# Editing a minibinder against UPF0311 protein IPK59_22745

The target is UPF0311 protein IPK59_22745 from Rhodospirillales.

Target sequence: MLPNLAMQWVMRLEVEIGPERRIGPVPAGERIDYPIIGGSFAGPDIRGDVLPGGADYFLMRHDGVGVLDARYKLRSDDGVVIDIHNSGLWVPTDAGRARMKSGLDPLPWELYCRCTPVFRAPTGRHDRLNRWVFTGSVDYPRPGIVVVNCFKLI

Starting binder sequence: SLERDDDDLVAILKVDVDGDGEKDVLKLYKDQFDLDNPNAPVVVYKDDDDIDVILSKIDGEATVYILKGAKIVEKVTDFELEKVEK

Predicted starting complex, target first:
């Protein structure tokens, strides 16, 4: 029997970002770092803090697609430090692009923002994170806050 | 304020989000959720920054989690999920 794909929710990250650091135009588009300065995460089987350090090394492509490239660390409440590398796409709908032309942000339903977080956990209590493929959704509920909901494929 | 188009509404989730004994009504839209898929991707309803609601559906079975203050996970069994017929 061929496998049915499904997604199981694993955790919600609430990532605090600092002021943008604009690098500027490159051949592929516009480069902007969003420093990661803290936050927290929670799920049924793991919870803890987002450690300050790292950034989203964001690229706004010339075609208006944003490319997420966030690299940072988590620390579980039982003290385990976990690397996270989260790649994704930030894609406004036609309605969202129209709003941006007026100087406004896309509304939540005018934005397709999806990601593929990859974890590297040390051998031990949370190393199951090394053996699953993850996908996620990204939301921007307020300035300076990025919410990532992570799902493992099953 | 701007509101979502009701033409895109596909489901209603009713669950007591803030613990006051009254179920809150959460609207789910077609770009977020497919009620007819027995293994539908988890639909994340994003409320204010204090409370989030996670809906997970695997093999036709739905599970609801409530996150309070981003660090508390509460599994809720008393919820209603219904399709919006058009």

All structures and effects on binding described here are computed predictions, not laboratory measurements.

## 1. L2E/I54E/Y65R

L2E/I54E/Y65R is predicted to weaken binding greatly against the starting design, which remains the reference. There, binder L2 rests on target L107, binder I54 and Y65 both meet target W9, and Y65 also reaches target P44. The variant cannot be placed reliably. Charged side chains probably suit these nonpolar partners poorly, though no single edit can be blamed.

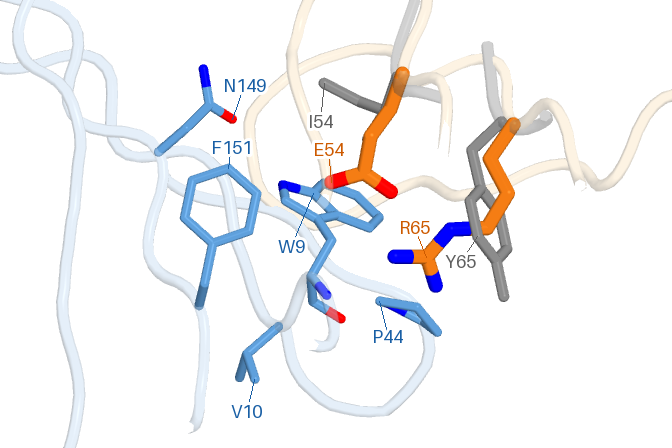
Y65R and I54E overlaid on the reference pose near target W9, P44 and F151, with old side chains gray, new ones orange and target residues blue. Throughout, dashed lines are the polar contacts of just the one model drawn; the description keeps to bonds found in a majority of the models.

## 2. D49E

D49E is predicted to weaken binding. Binder D49 lies in a loop with no consistent target contact, yet lengthening it by one methylene leaves the binding mode uncertain. The contacts do not explain this loss.

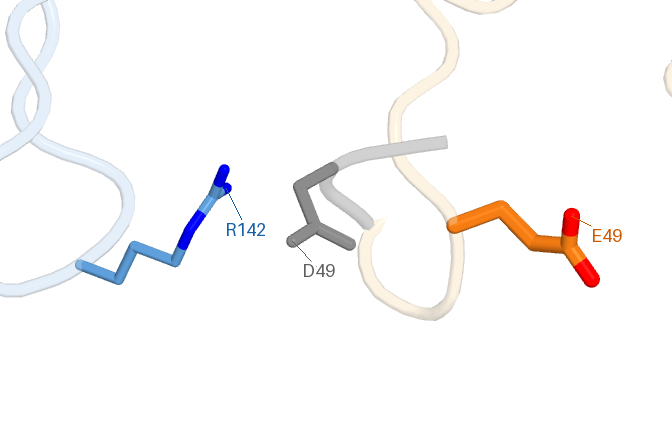
D49E overlaid on the reference pose, with target R142.

## 3. L67E

With L67E, predicted binding weakens sharply. Binder L67, on strand 5, lies against target W9 and R12. Glutamate might seem a natural partner for that arginine, but no dependable complex emerges. Nonpolar packing against the tryptophan ring and the arginine's aliphatic stem likely matters more here than an added charge.

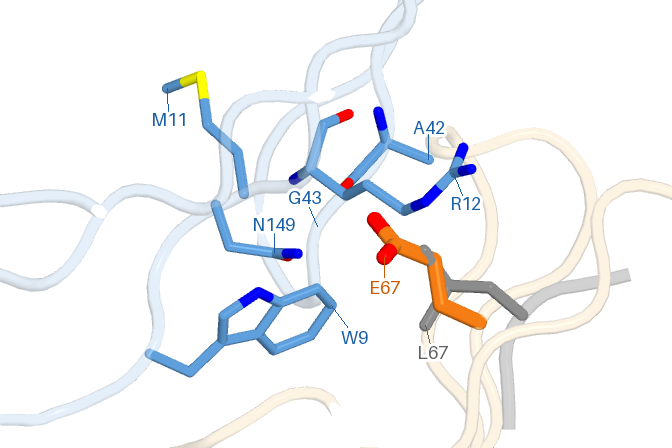
L67E overlaid on the reference pose near target W9, M11 and R12.

## 4. I54W/I58Y/L67R

I54W/I58Y/L67R is expected to weaken binding greatly. In the reference, binder I54 and L67 contact target W9, while binder I58 meets target Q8 and I154. The variant has no trustworthy placement. All three replacements are larger and one is charged, so crowding or a buried charge could be responsible.

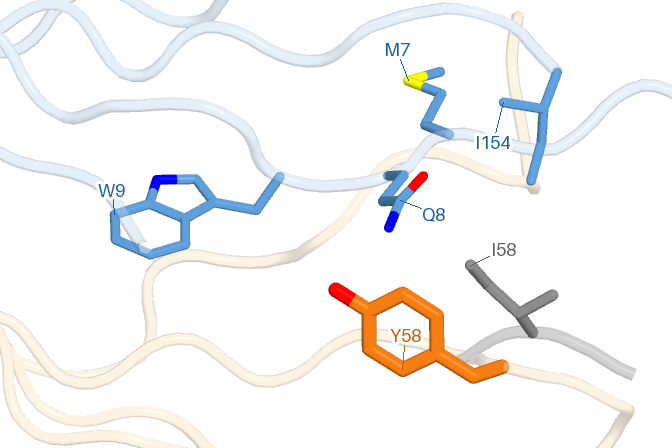
I58Y overlaid on the reference pose near target M7, Q8, W9 and I154.

## 5. K46L/Y65S/K71M

Predicted binding is much weaker with K46L/Y65S/K71M, and the new contacts cannot be assigned reliably. Replacing binder K46 removes a positive charge near target R12, which ought to ease repulsion. However, Y65S removes the ring that meets target W9 and P44, and K71M gives up a salt bridge to target D49. These losses may outweigh any relief.

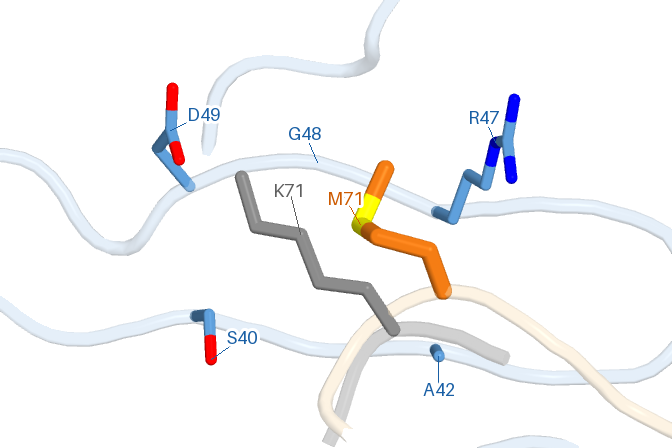
K71M with target S40, R47 and D49.

## 6. L2D/S56Q/A70N

L2D/S56Q/A70N is predicted to strengthen binding and becomes the reference. Binder S56 and A70 only graze the target. In their place, Q56 on strand 4 hydrogen-bonds to the backbone of target W9, and loop residue N70 bonds to both the backbones and side chains of target R12 and S40.

Amides can donate and accept hydrogen bonds, which suits exposed backbone groups on a target strand. These bonds plausibly outweigh the loss of binder L2's packing on target L107 and binder K71's contacts with target S40 and D49, although this variant does not separate the three edits.

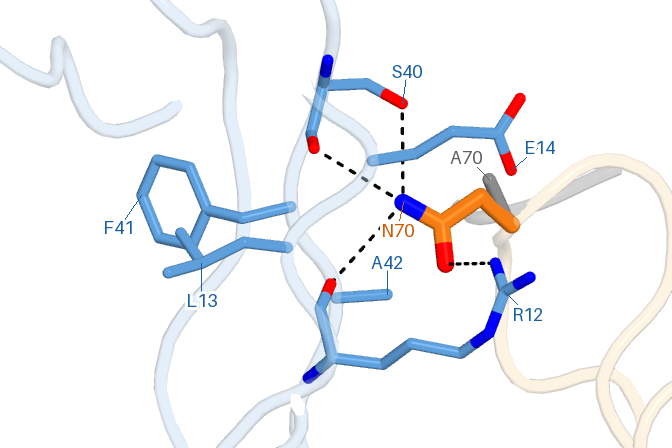
A70N with target R12, E14, S40 and A42.

## 7. K46A/D52M/L67Y

K46A/D52M/L67Y greatly weakens predicted binding and leaves the complex poorly defined. K46A removes a like charge near target R142, but D52M forfeits a salt bridge to target R12, and L67Y puts a bulkier ring where leucine fits against target W9 and R12. Either of the latter edits could account for the loss.

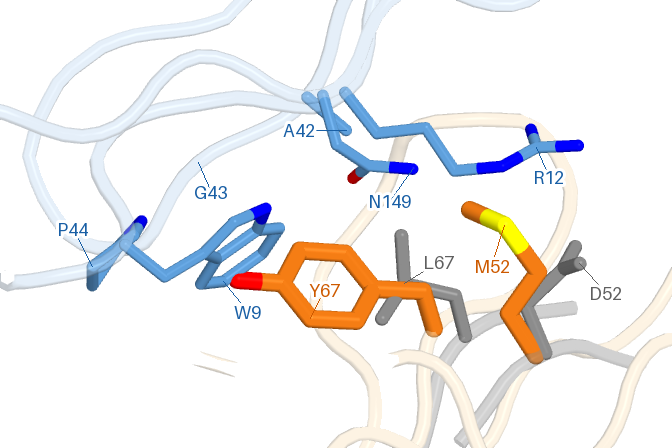
L67Y and D52M overlaid on the reference pose near target W9 and R12.

## 8. I58Y

On its own, I58Y is predicted to weaken binding severely. Binder I58, on strand 4, nestles against target Q8 and I154, whereas the tyrosine variant finds no reliable placement. The site seems to prefer a compact aliphatic side chain, and this edit may also have contributed to the loss in variant 4.

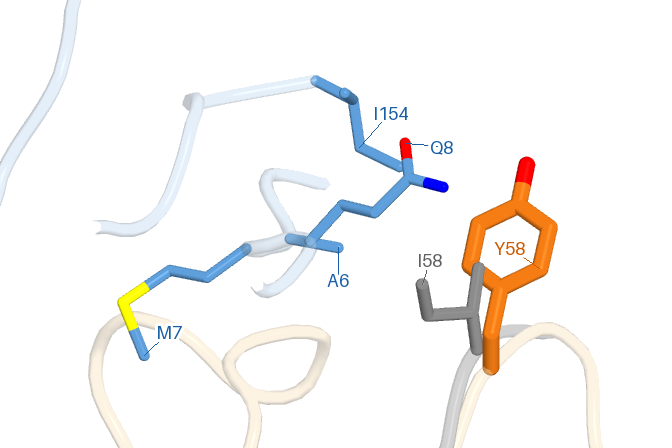
I58Y overlaid on the reference pose near target A6, Q8 and I154.

## 9. S1D/E3D/N70S

S1D/E3D/N70S weakens modelled binding. Binder positions 1 and 3 lose only glancing contact with target W109. Binder S70 keeps a hydrogen bond to target S40 but lacks asparagine's bonds to target R12 and the target backbone, and binder V44 loses contact with target N149. Serine's shorter reach is a likely cause, though it is not tested alone.

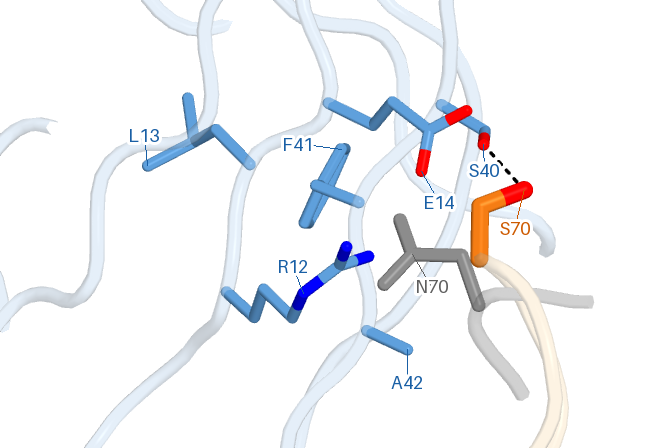
N70S with target R12, E14 and S40.

## 10. I72V

I72V leaves predicted binding essentially unchanged and is not kept. Neither side chain at this position on binder strand 6 touches the target consistently, so trimming a methyl group costs no contact.

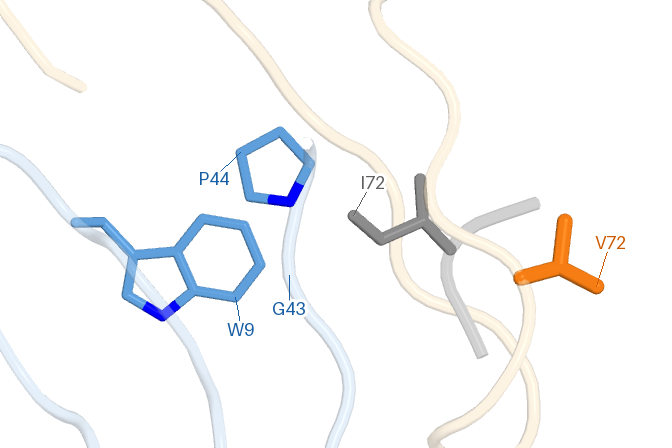
I72V with target W9, G43 and P44.

## 11. K71D

K71D makes little difference to predicted binding, so the reference stands. Binder K71 only brushes target A42, while D71 forms a salt bridge and a backbone hydrogen bond with target R47. New polar contacts need not bring a net gain, perhaps because charged groups must shed water to make them.

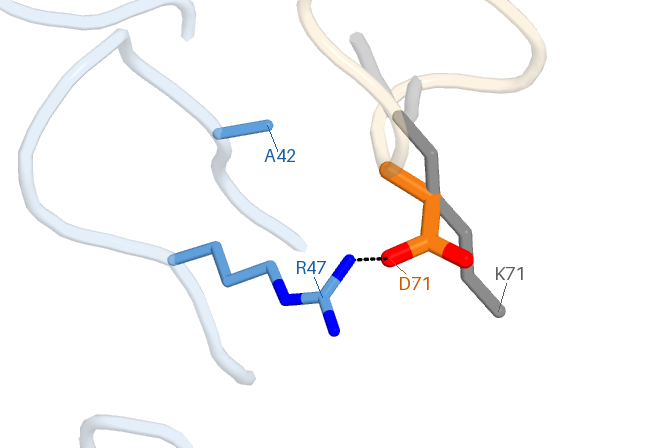
K71D with target A42 and R47.

## 12. I72L

I72L is predicted to strengthen binding and is carried forward. Like isoleucine and valine here, leucine makes no lasting target contact, and binder V44 even loses its packing on target N149. The contacts do not account for the gain; a subtle adjustment within the binder is one possibility.

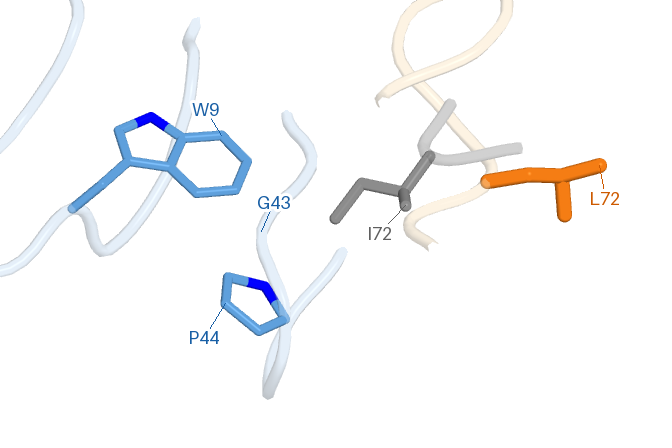
I72L with target W9, G43 and P44.

## 13. N70A

The reversion N70A is predicted to weaken binding greatly. Alanine merely skims target S40, F41 and A42, and the hydrogen bonds to target R12 and S40 disappear. Binder V73 also loses target P44, and new contacts from binder K71 to target R47, G48 and D49 do not compensate. This single edit isolates the asparagine's value, which probably lies in its hydrogen bonds.

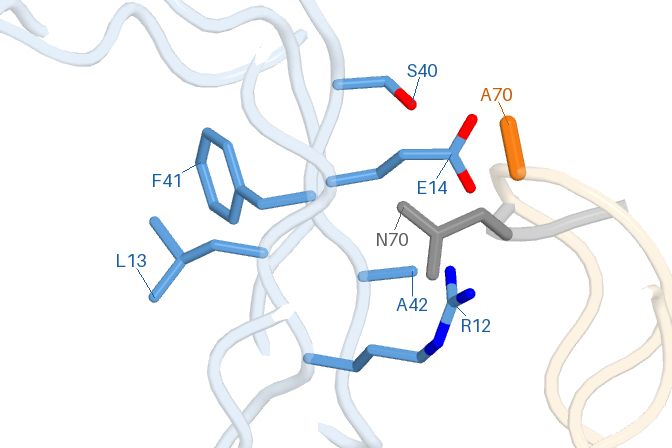
N70A with target R12, S40, F41 and A42.

## 14. N70F

Predicted binding weakens steeply with N70F. The phenyl ring lies against target R12 and E14 but cannot reproduce the amide's hydrogen bonds. Taken with serine and alanine, this suggests that the polar site rewards well-placed donors and acceptors more than filled space.

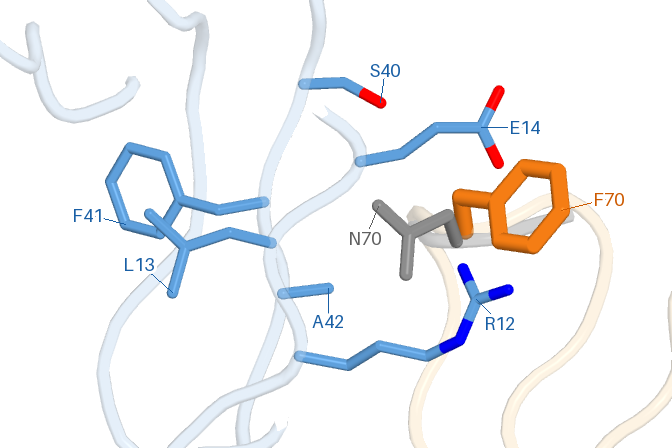
N70F with target R12, E14 and S40.

## 15. Q56W

Q56W is expected to weaken binding greatly. The new tryptophan packs against target Q8 and W9, but glutamine's hydrogen bond to the W9 backbone is gone. Binder I58 loses target Q8, and binder D50 approaches the like-charged target E14. Binder D2 and R4 gain packing on target L107 and W109, respectively, apparently too little to offset the lost bond and disturbed fit.

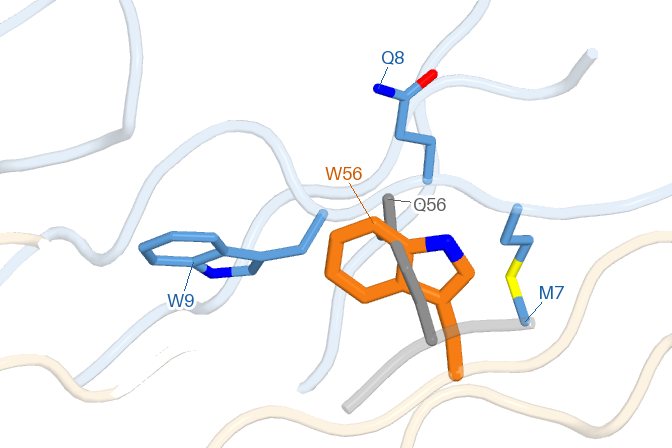
Q56W with target M7, Q8 and W9.

## 16. P41V

P41V strengthens predicted binding and joins the reference. Binder P41, on strand 3, has no persistent target contact by this stage, whereas valine packs against target M7 and F151. Valine suits both a strand and these hydrophobic partners, which may explain the gain. Elsewhere, binder D2 picks up target L107, and binder N70 loses its bond to the backbone of target R12.

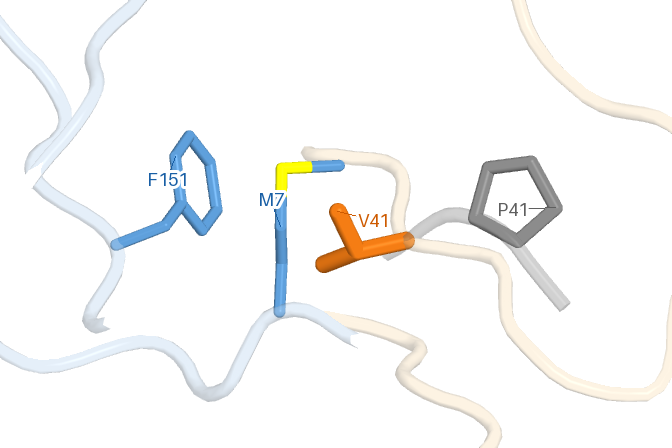
P41V with target M7 and F151.

## 17. N70A

Repeated with V41 in place, N70A is predicted to weaken binding and is not kept. The hydrogen bonds to target R12 and S40 again vanish, and binder K71 again engages target R47, G48 and D49. Binder I58, L67 and V73 lose packing on target A6, W9 and P44, respectively. The penalty is milder than in variant 13, possibly because N70 now has less bonding to lose.

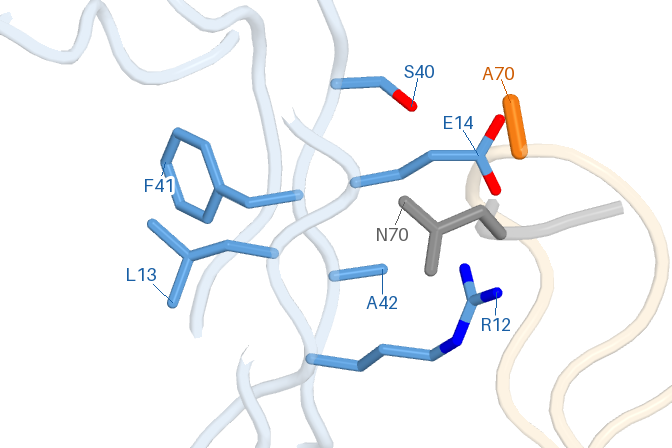
N70A with target R12, S40, F41 and A42.

## 18. N39H/K71R/V73G

N39H/K71R/V73G is predicted to weaken binding substantially. Binder H39 keeps asparagine's contact with target A6, and K71R gives up only faint contacts. V73G, however, removes the side chain covering target W9, G43 and P44, and glycine may also loosen strand 6. Binder I58 loses target A6 as well. V73G is the likeliest cause, but no variant isolates it.

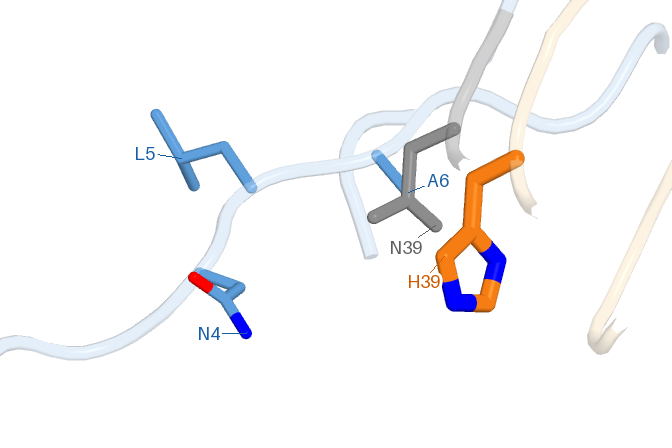
N39H with target N4, L5 and A6.

## What this target wants from a binder

The best design is variant 16, which carries L2D/P41V/S56Q/A70N/I72L. It is predicted to bind far more strongly than the starting design, and its interface is modelled with confidence.

Final binder sequence: SDERDDDDLVAILKVDVDGDGEKDVLKLYKDQFDLDNPNAVVVVYKDDDDIDVILQKIDGEATVYILKGNKLVEKVTDFELEKVEK

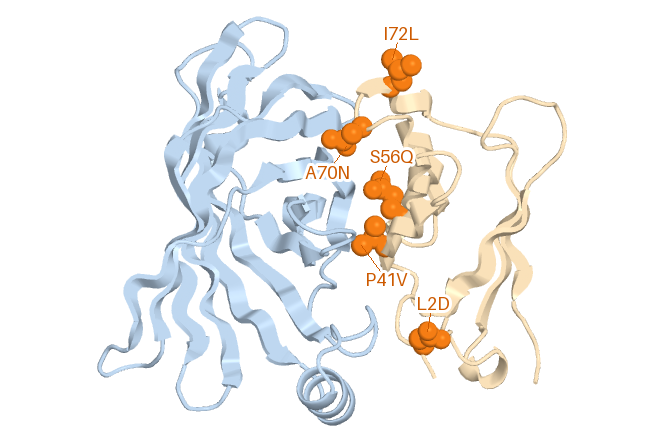
The final complex, with the target pale blue, the binder pale orange and side chains that differ from the start as orange spheres.

The predictions favor a hydrophobic cluster around target W9, supplied by binder I54, Y65, L67 and V73. Beside it, they favor compact aliphatic side chains: binder I58 against target A6, Q8 and I154, and binder V41 against target M7 and F151. In the final model, binder V43 also covers target N149 and F151. Leucine is preferred at binder position 72, for reasons the contacts do not reveal.

Around this cluster, the predictions favor amides that reach the target backbone, with binder Q56 bonding to target W9 and binder N70 to target S40, as well as to the side chain of target R12. Binder D52 retains a salt bridge to that arginine, although its contribution is never tested alone.

The predictions argue against adding charge to the cluster around target W9 or stripping its side chains, with L67E the only such edit tested alone. They also disfavor the aromatic replacements tried at binder positions 56, 58 and 70, shortening binder N70, and lengthening binder D49.